Interviewer: The target is a cysteine-rich CPCC domain-containing protein from Cellulomonas, possibly just one domain of it: MAGAYGWTTAPDADACRVCGWDLGEPGWTQEPQYVICPCCGAEAGVDDLDERMARAYLIRWIAGGGRWFAAAERPARWSLTSHLSRVGLSVSRAEFPRS

The starting binder is a nanobody, numbered sequentially along its chain: QVQLVESGGGLVQAGDSLRLSCAASGRTSSIKFMGWFRQALGKEREFVAVINWYSGETYYTDSVKGRFTISRDNAKNTVYLQMNSLKPEDTAVYYCARVRGPFPSLSELLDLADYWGQGTQVTVSS

Folding the sequences together gives this model.
Amino acid sequence: MAGAYGWTTAPDADACRVCGWDLGEPGWTQEPQYVICPCCGAEAGVDDLDERMARAYLIRWIAGGGRWFAAAERPARWSLTSHLSRVGLSVSRAEFPRS
Amino acid sequence: QVQLVESGGGLVQAGDSLRLSCAASGRTSSIKFMGWFRQALGKEREFVAVINWYSGETYYTDSVKGRFTISRDNAKNTVYLQMNSLKPEDTAVYYCARVRGPFPSLSELLDLADYWGQGTQVTVSS
Repeated sequence: MAGAYGWTTAPDADACRVCGWDLGEPGWTQEPQYVICPCCGAEAGVDDLDERMARAYLIRWIAGGGRWFAAAERPARWSLTSHLSRVGLSVSRAEFPRS
Repeated sequence: QVQLVESGGGLVQAGDSLRLSCAASGRTSSIKFMGWFRQALGKEREFVAVINWYSGETYYTDSVKGRFTISRDNAKNTVYLQMNSLKPEDTAVYYCARVRGPFPSLSELLDLADYWGQGTQVTVSS
């Protein structure tokens, strides 16, 4: 898959299918576990049913500044740029939804 | 799957305060954002305030900043709107809604609201 650490159909993967954050538990097994990613806020089974949905969520999240959804859980040294580089994701401004 | 019930509306005089409540029931674990919207007679429904259910971060439309405060009580699955220094132009039906994230700008919030309460009337006389 092009989105190396984001989108995956592998069951039991711990990475958020949208933003690649390590959930510490699977968002999906054979079926969605409805885990809400503390980083991007995506809900497994709701926002990530296919790659197109996951990508659309990612673009909107980044267009809104890529802010931590559960801000109290944000690591002190985390940055959006560093995170996206580490997980191999990018979004161009041309992909942003109209505002 | 989520049911929302507003309360606390009424008739008040300009300068008064009023507190609206919105009780959520059903599948409340799916709540990420909760918001208040309003619709005055003859106008389109508009965004008032939204709160991130997890972080408590809040956002407001410009016309209510400094006067209105959105808050939540997670134990009661309830969101509140404290409205101070009410003006006749605040007269509207006020709606509680669950809002999907993310929202790149506040102008998208109305389109992201997917479960709505029945509304509660707030009337502010001069």

Where do they meet?

Designer: Every structure and binding effect here comes from a model, with no assay behind it. The binder's CDR1 reaches the target's strand residues I36, G41 and E43, and loop residue D47. CDR2 lies along the target loop carrying R67, F69 and A70, while CDR3 rests on the helical stretch with Y57, R60, W61 and A63. Mutations are always in the binder, and each mutant is built on the running best and compared with it.

Interviewer: What does P102V+F103I do?

Designer: It is predicted to weaken binding greatly. In CDR3, P102 nestles against the target's Y57, R60 and W61, with a backbone hydrogen bond to R60, which F103 only grazes. The mutant has no reliable placement. Losing proline's rigid ring may unsettle the loop, though the two mutations can't be separated.

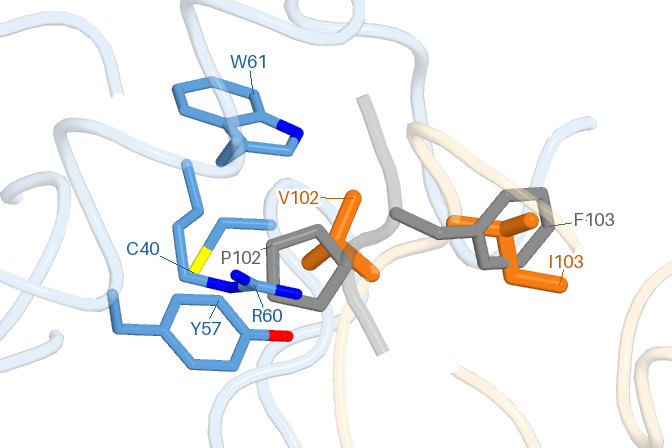
P102V+F103I near target Y57, R60 and W61, with old side chains gray, new ones orange and target residues blue. Dashes in these pictures mark polar contacts in a single prediction; the text counts only contacts that most of the models share.

Interviewer: And E57P+F103L?

Designer: This comes out far behind in the prediction, with no dependable pose. E57, in CDR2, forms a salt bridge with the target's R67. Proline removes that charge and constrains the backbone, which could matter more than disturbing F103's faint contact.

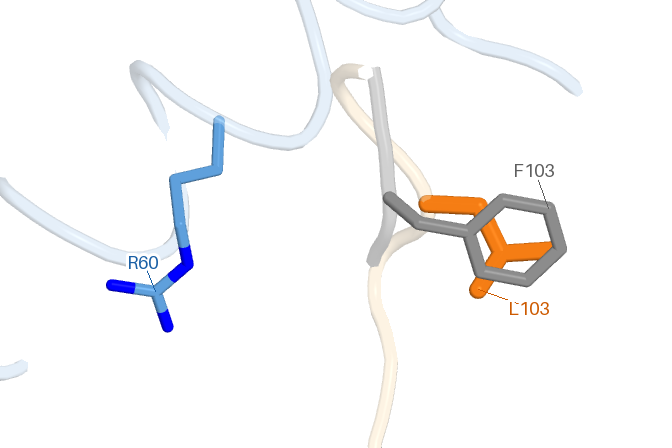
F103L beside target R60.

Interviewer: How about Y54V+F103W?

Designer: The pair is predicted to strengthen binding and becomes the running best. In CDR2, Y54 lies against the target's I36, F69 and A70; the smaller valine keeps the latter two. W103 just brushes target R60 and G64, and neighboring P104 gains contact with target P97. The binder may settle in a little differently, but neither mutation can take the credit alone.

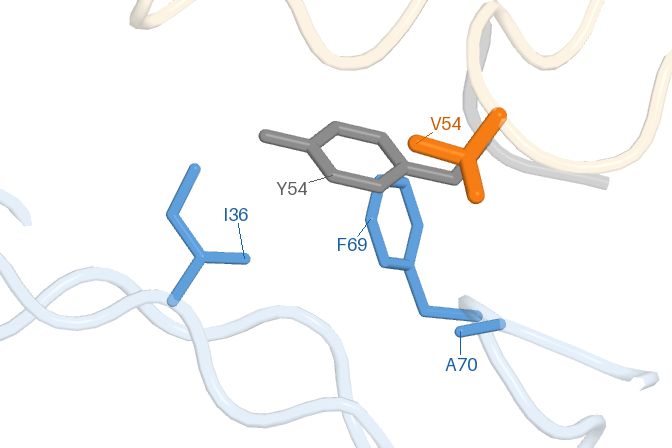
Y54V with target I36, F69 and A70.

Interviewer: What happens with S55D+P102A?

Designer: Predicted binding weakens sharply, and the model cannot place the binder with confidence. S55 in CDR2 only skims the target's F69 and A71, nonpolar neighbors with little to offer a charge. Alanine, meanwhile, has less surface than proline to lay against the target's aromatic rings.

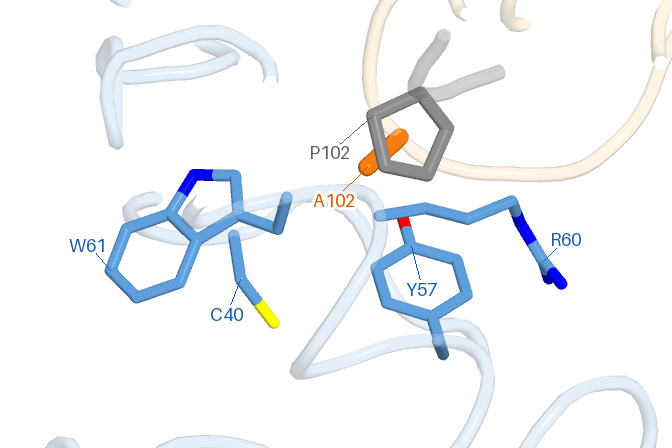
P102A among target Y57, R60 and W61.

Interviewer: Take K32H+N52A+P102Y.

Designer: It falls far behind in the prediction. K32, in CDR1, lies against the target's I36 and F69, hydrogen-bonds to the G41 backbone and forms a salt bridge with D47. N52, in CDR2, rests on target F69 and hydrogen-bonds to its backbone. Histidine is shorter than lysine and mostly neutral, alanine has no polar side chain, and tyrosine is far bulkier than proline. With no trustworthy pose, any of them could be responsible.

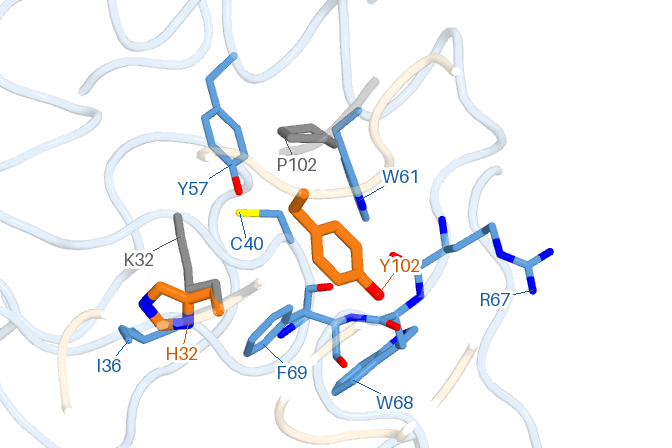
P102Y and K32H laid onto the earlier design's pose, near target I36, Y57, W61 and F69.

Interviewer: Where does V54I+L112F land?

Designer: Behind, in the prediction. I54 keeps the target's F69 but loses A70. In CDR3, F112 presses on target R60, which leucine hardly reached, yet P104 loses contact with target A63. The extra bulk may shift the fit, gaining one contact at the expense of others.

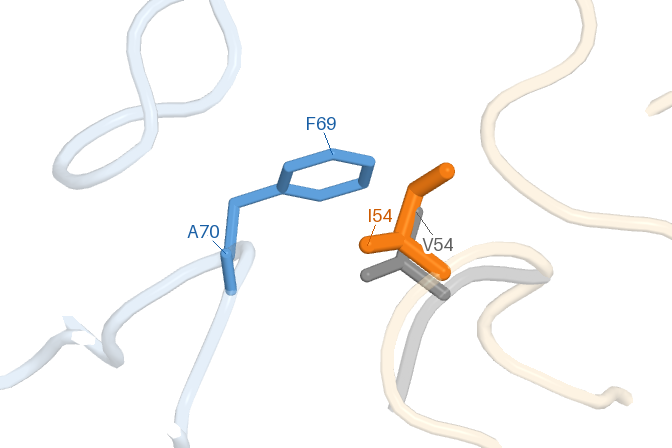
V54I beside target F69 and A70.

Interviewer: And S30E+V54I+Y59F?

Designer: These are predicted to weaken binding. This time I54 retains both target F69 and A70, and F59 in CDR2 sits more closely against target R67 than tyrosine does. In CDR1, S30 lightly touches the target's E43; glutamate reaches I36 but puts a negative charge near E43. Repulsion is a plausible cost, though isoleucine may contribute too.

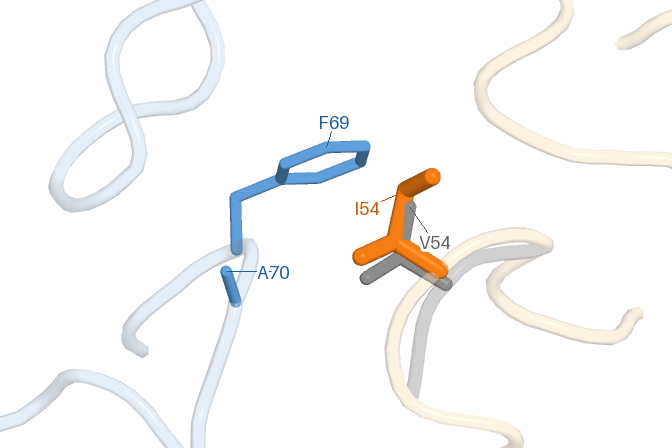
V54I with target F69 and A70.

Interviewer: What about S29D+V54T+E57V?

Designer: Binding is predicted to weaken substantially. V57 has no lasting target contact, so the salt bridge to R67 is gone. In CDR1, D29 loses serine's faint touch on target I36. T54 still meets target F69 and A70, but brings a hydroxyl to a nonpolar patch. The lost bridge and the added polarity are both suspects.

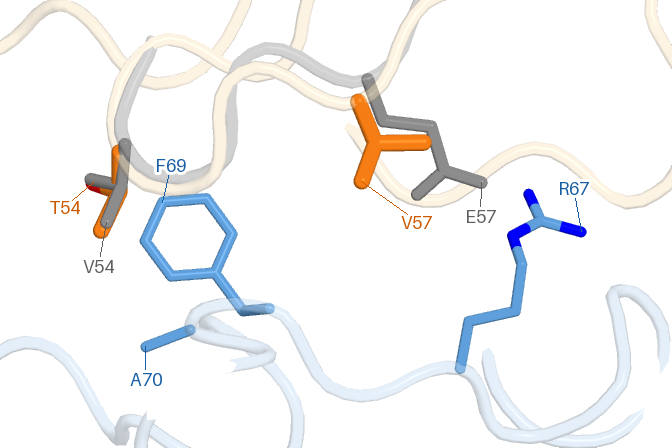
V54T and E57V near target R67, F69 and A70.

Interviewer: How does N52I+E57Y fare?

Designer: It comes out a long way behind in the prediction, without a credible pose. Isoleucine cannot reproduce asparagine's hydrogen bond to the target's F69 backbone, and tyrosine lacks the charge to pair with R67. CDR2 probably loses two polar links at once.

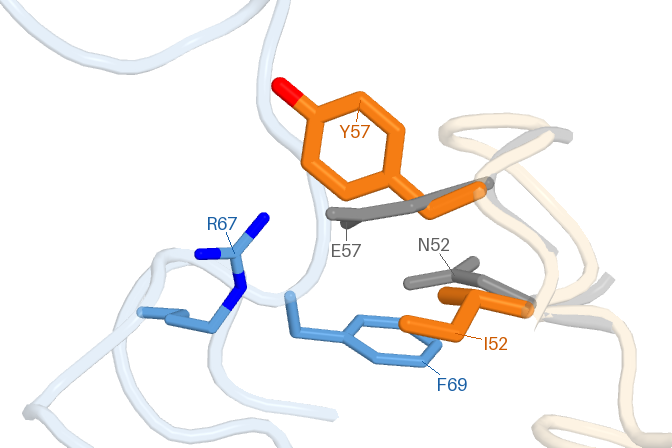
N52I and E57Y laid onto the earlier design's pose, beside target R67 and F69.

Interviewer: Consider N52R+P102V.

Designer: The model predicts much weaker binding and finds no convincing placement. Arginine can donate hydrogen bonds, but may be too long for asparagine's spot against target F69. Valine keeps position 102 nonpolar while giving up the ring that restrains the backbone.

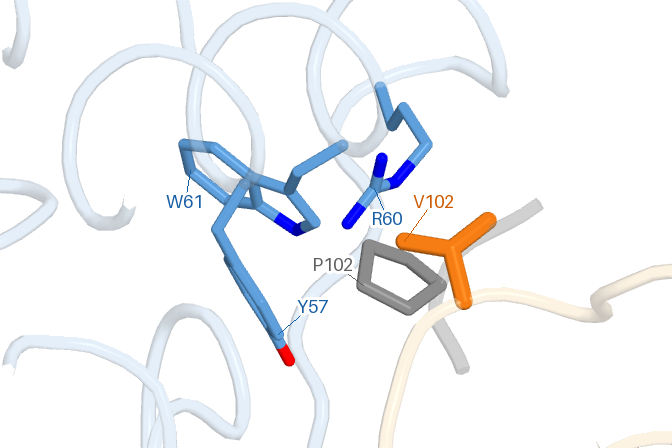
P102V with target Y57, R60 and W61.

Interviewer: And S30D+V54P+Y59L?

Designer: Far behind in the prediction, with the pose uncertain. Aspartate could repel the target's E43, proline could reshape CDR2 where valine meets F69 and A70, and leucine removes the aromatic ring near R67. These are inferences from the running best's contacts.

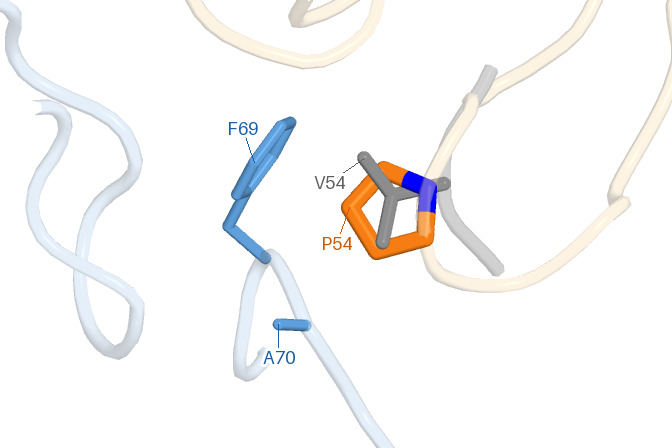
V54P beside target F69 and A70.

Interviewer: What comes of K32M+E57D+P102F?

Designer: A large predicted weakening of binding, and no reliable pose. Methionine mimics lysine's greasy stem but lacks the charged tip that engages target G41 and D47. Aspartate keeps glutamate's charge with less reach toward target R67, and phenylalanine may crowd proline's site.

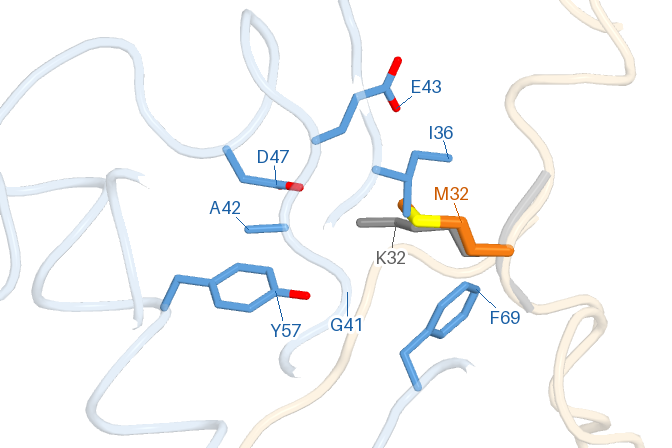
K32M laid onto the earlier design's pose, near target I36, G41, D47 and F69.

Interviewer: How about S29D+N52T?

Designer: It trails by a wide margin in the prediction, and its placement is unresolved. S29 has only a marginal contact with target I36, so I suspect position 52 more. Threonine is polar, but its hydroxyl may not reach the target's F69 backbone as asparagine's amide does.

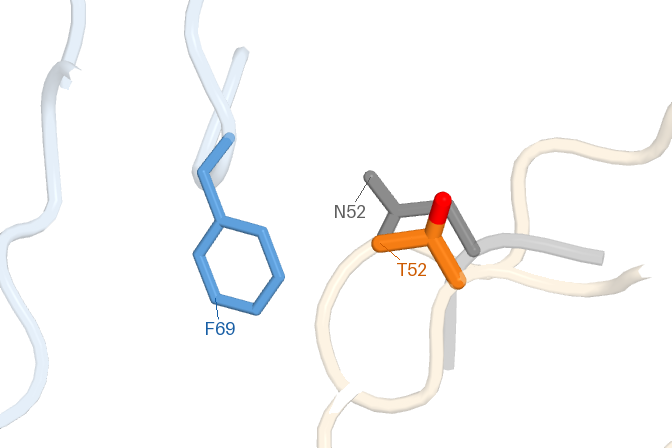
N52T beside target F69.

Interviewer: What does F33W+S55N do?

Designer: It is predicted to weaken binding severely, leaving no dependable pose. F33 in CDR1 leans on the target's F69, which S55 also skims. Both replacements are larger, so crowding around that ring is possible.

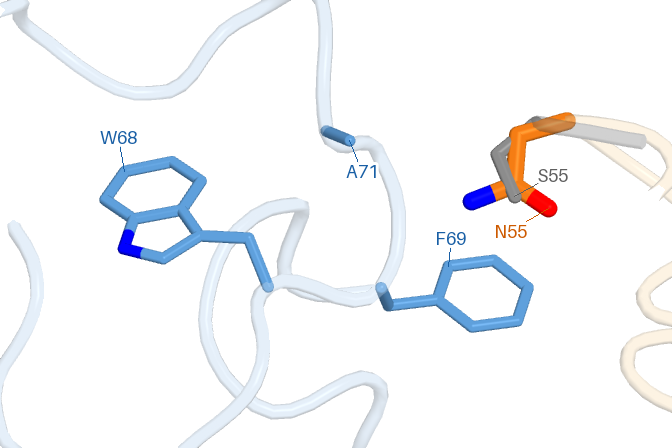
S55N near target W68, F69 and A71.

Interviewer: And S30Y+Y59W?

Designer: That mutant comes out behind in the prediction. Y30 lies against the target's Y34 and E43, where serine only grazes E43. W59, like tyrosine, just brushes target R67. The contacts don't explain the decline, and they show that touching more of the target need not help.

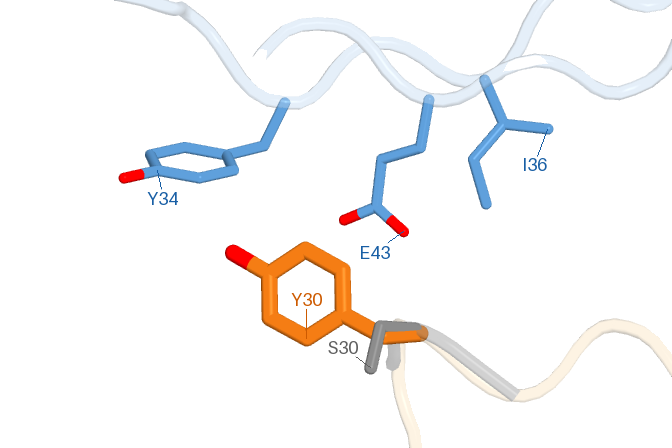
S30Y with target Y34, I36 and E43.

Interviewer: Where does N52I+P102D end up?

Designer: Far behind in the prediction, with no trustworthy placement. Isoleucine again removes the amide that bonds to target F69. Aspartate might seem a partner for target R60, but position 102 also sits against Y57 and W61, where burying a charge is probably costly.

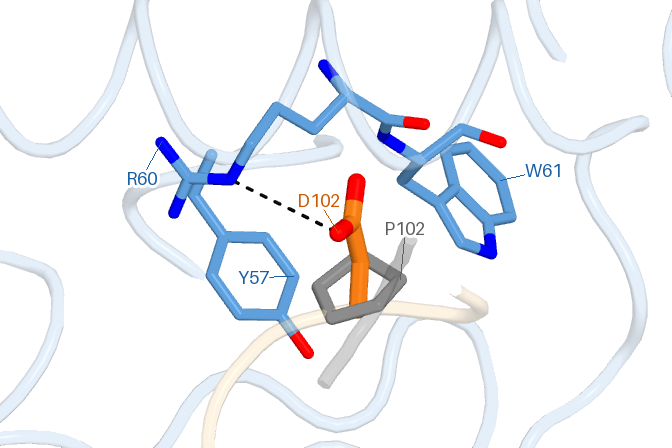
P102D among target Y57, R60 and W61.

Interviewer: Take N52M+Y59E+P102E.

Designer: Predicted binding is much weaker, and the pose is unclear. Methionine cannot replace asparagine's hydrogen bond, and E102 brings charge to proline's largely aromatic site. Any attraction between E59 and the target's R67 appears insufficient to compensate.

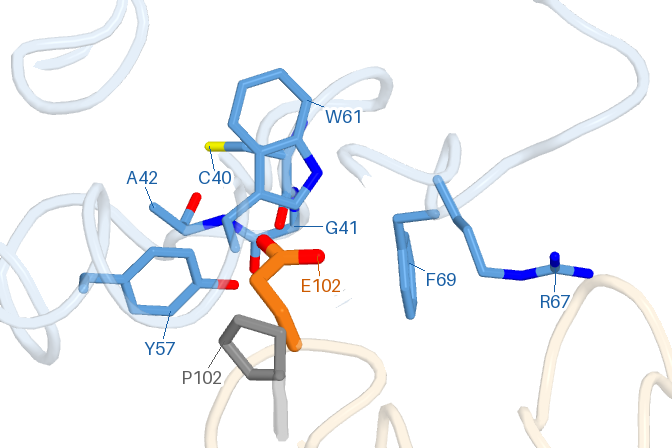
P102E laid onto the earlier design's pose, near target Y57, W61, R67 and F69.

Interviewer: What about S29D+Y59W?

Designer: It comes out ahead in the prediction and becomes the running best. D29 grazes target I36 and W59 grazes target R67, just as their predecessors do, so the contacts offer no explanation. Each has appeared in mutants that fell behind, which suggests that the accompanying mutations matter.

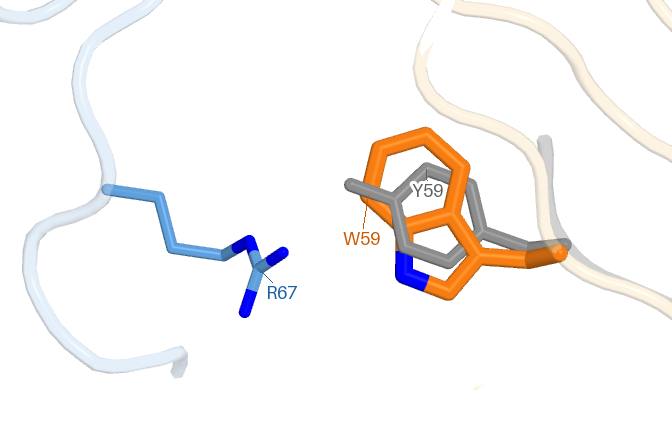
Y59W beside target R67.

Interviewer: And F33Y+P104I+L109F?

Designer: These are predicted to strengthen binding, and all three are kept. Y33 preserves the aromatic contact with target F69. In CDR3, I104 keeps proline's contacts with target A63 and P97 while giving up R60, and position 109 has no persistent target contact before or after. Isoleucine may suit that nonpolar patch, but the contacts don't reveal which mutation helps.

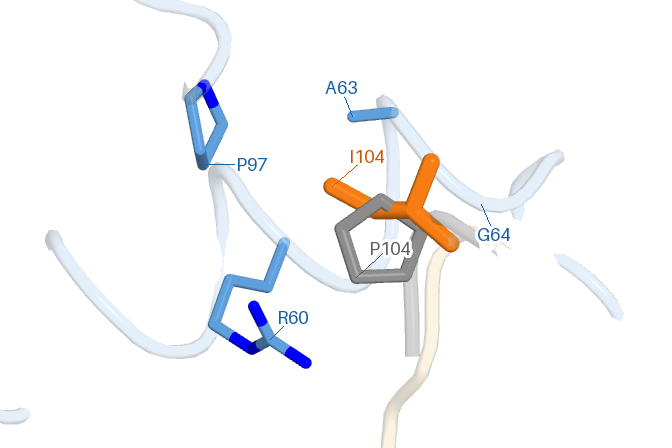
P104I with target R60, A63, G64 and P97.

Interviewer: Which design is best overall?

Designer: The one carrying S29D+F33Y+Y54V+Y59W+F103W+P104I+L109F. It comes out far ahead of the start in the prediction, with a confidently modelled interface. Its sequence is: QVQLVESGGGLVQAGDSLRLSCAASGRTDSIKYMGWFRQALGKEREFVAVINWVSGETWYTDSVKGRFTISRDNAKNTVYLQMNSLKPEDTAVYYCARVRGPWISLSEFLDLADYWGQGTQVTVSS

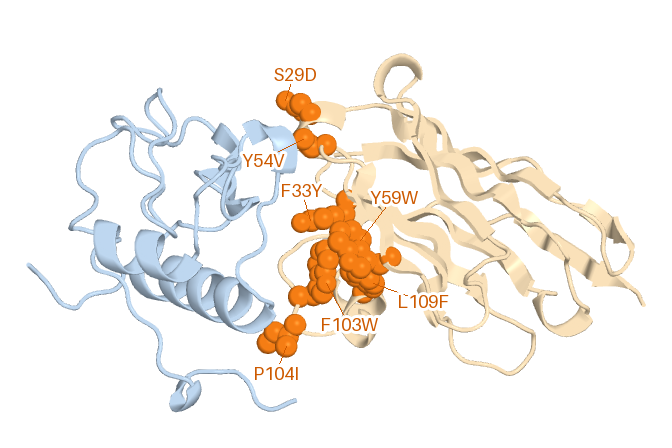
The final complex, with the target pale blue, the binder pale orange and side chains that differ from the start as orange spheres.

Interviewer: So what does this target want from a binder?

Designer: The predictions favor surrounding the target's F69 with a phenylalanine or tyrosine at binder position 33, an asparagine at 52 to bond with its backbone, and a compact nonpolar valine at 54. They favor proline at 102 against the target's Y57, R60 and W61, and a nonpolar residue at 104 against A63 and P97. Complementary charges complete the interface: binder K32 with target D47, binder R27 with target E43, and binder E108 with target R60.

The predictions argue against replacing K32, N52, E57 or P102, since every mutant that does so falls far behind. Those mutants all carry several mutations, however, so no position is tested alone, and E57's salt bridge to target R67 is not among the final design's main contacts. Also avoid acidic or bulky residues at binder position 30, beside target E43, and be wary of crowding target F69. The predicted gains come with the central contacts kept and the residues around them adjusted.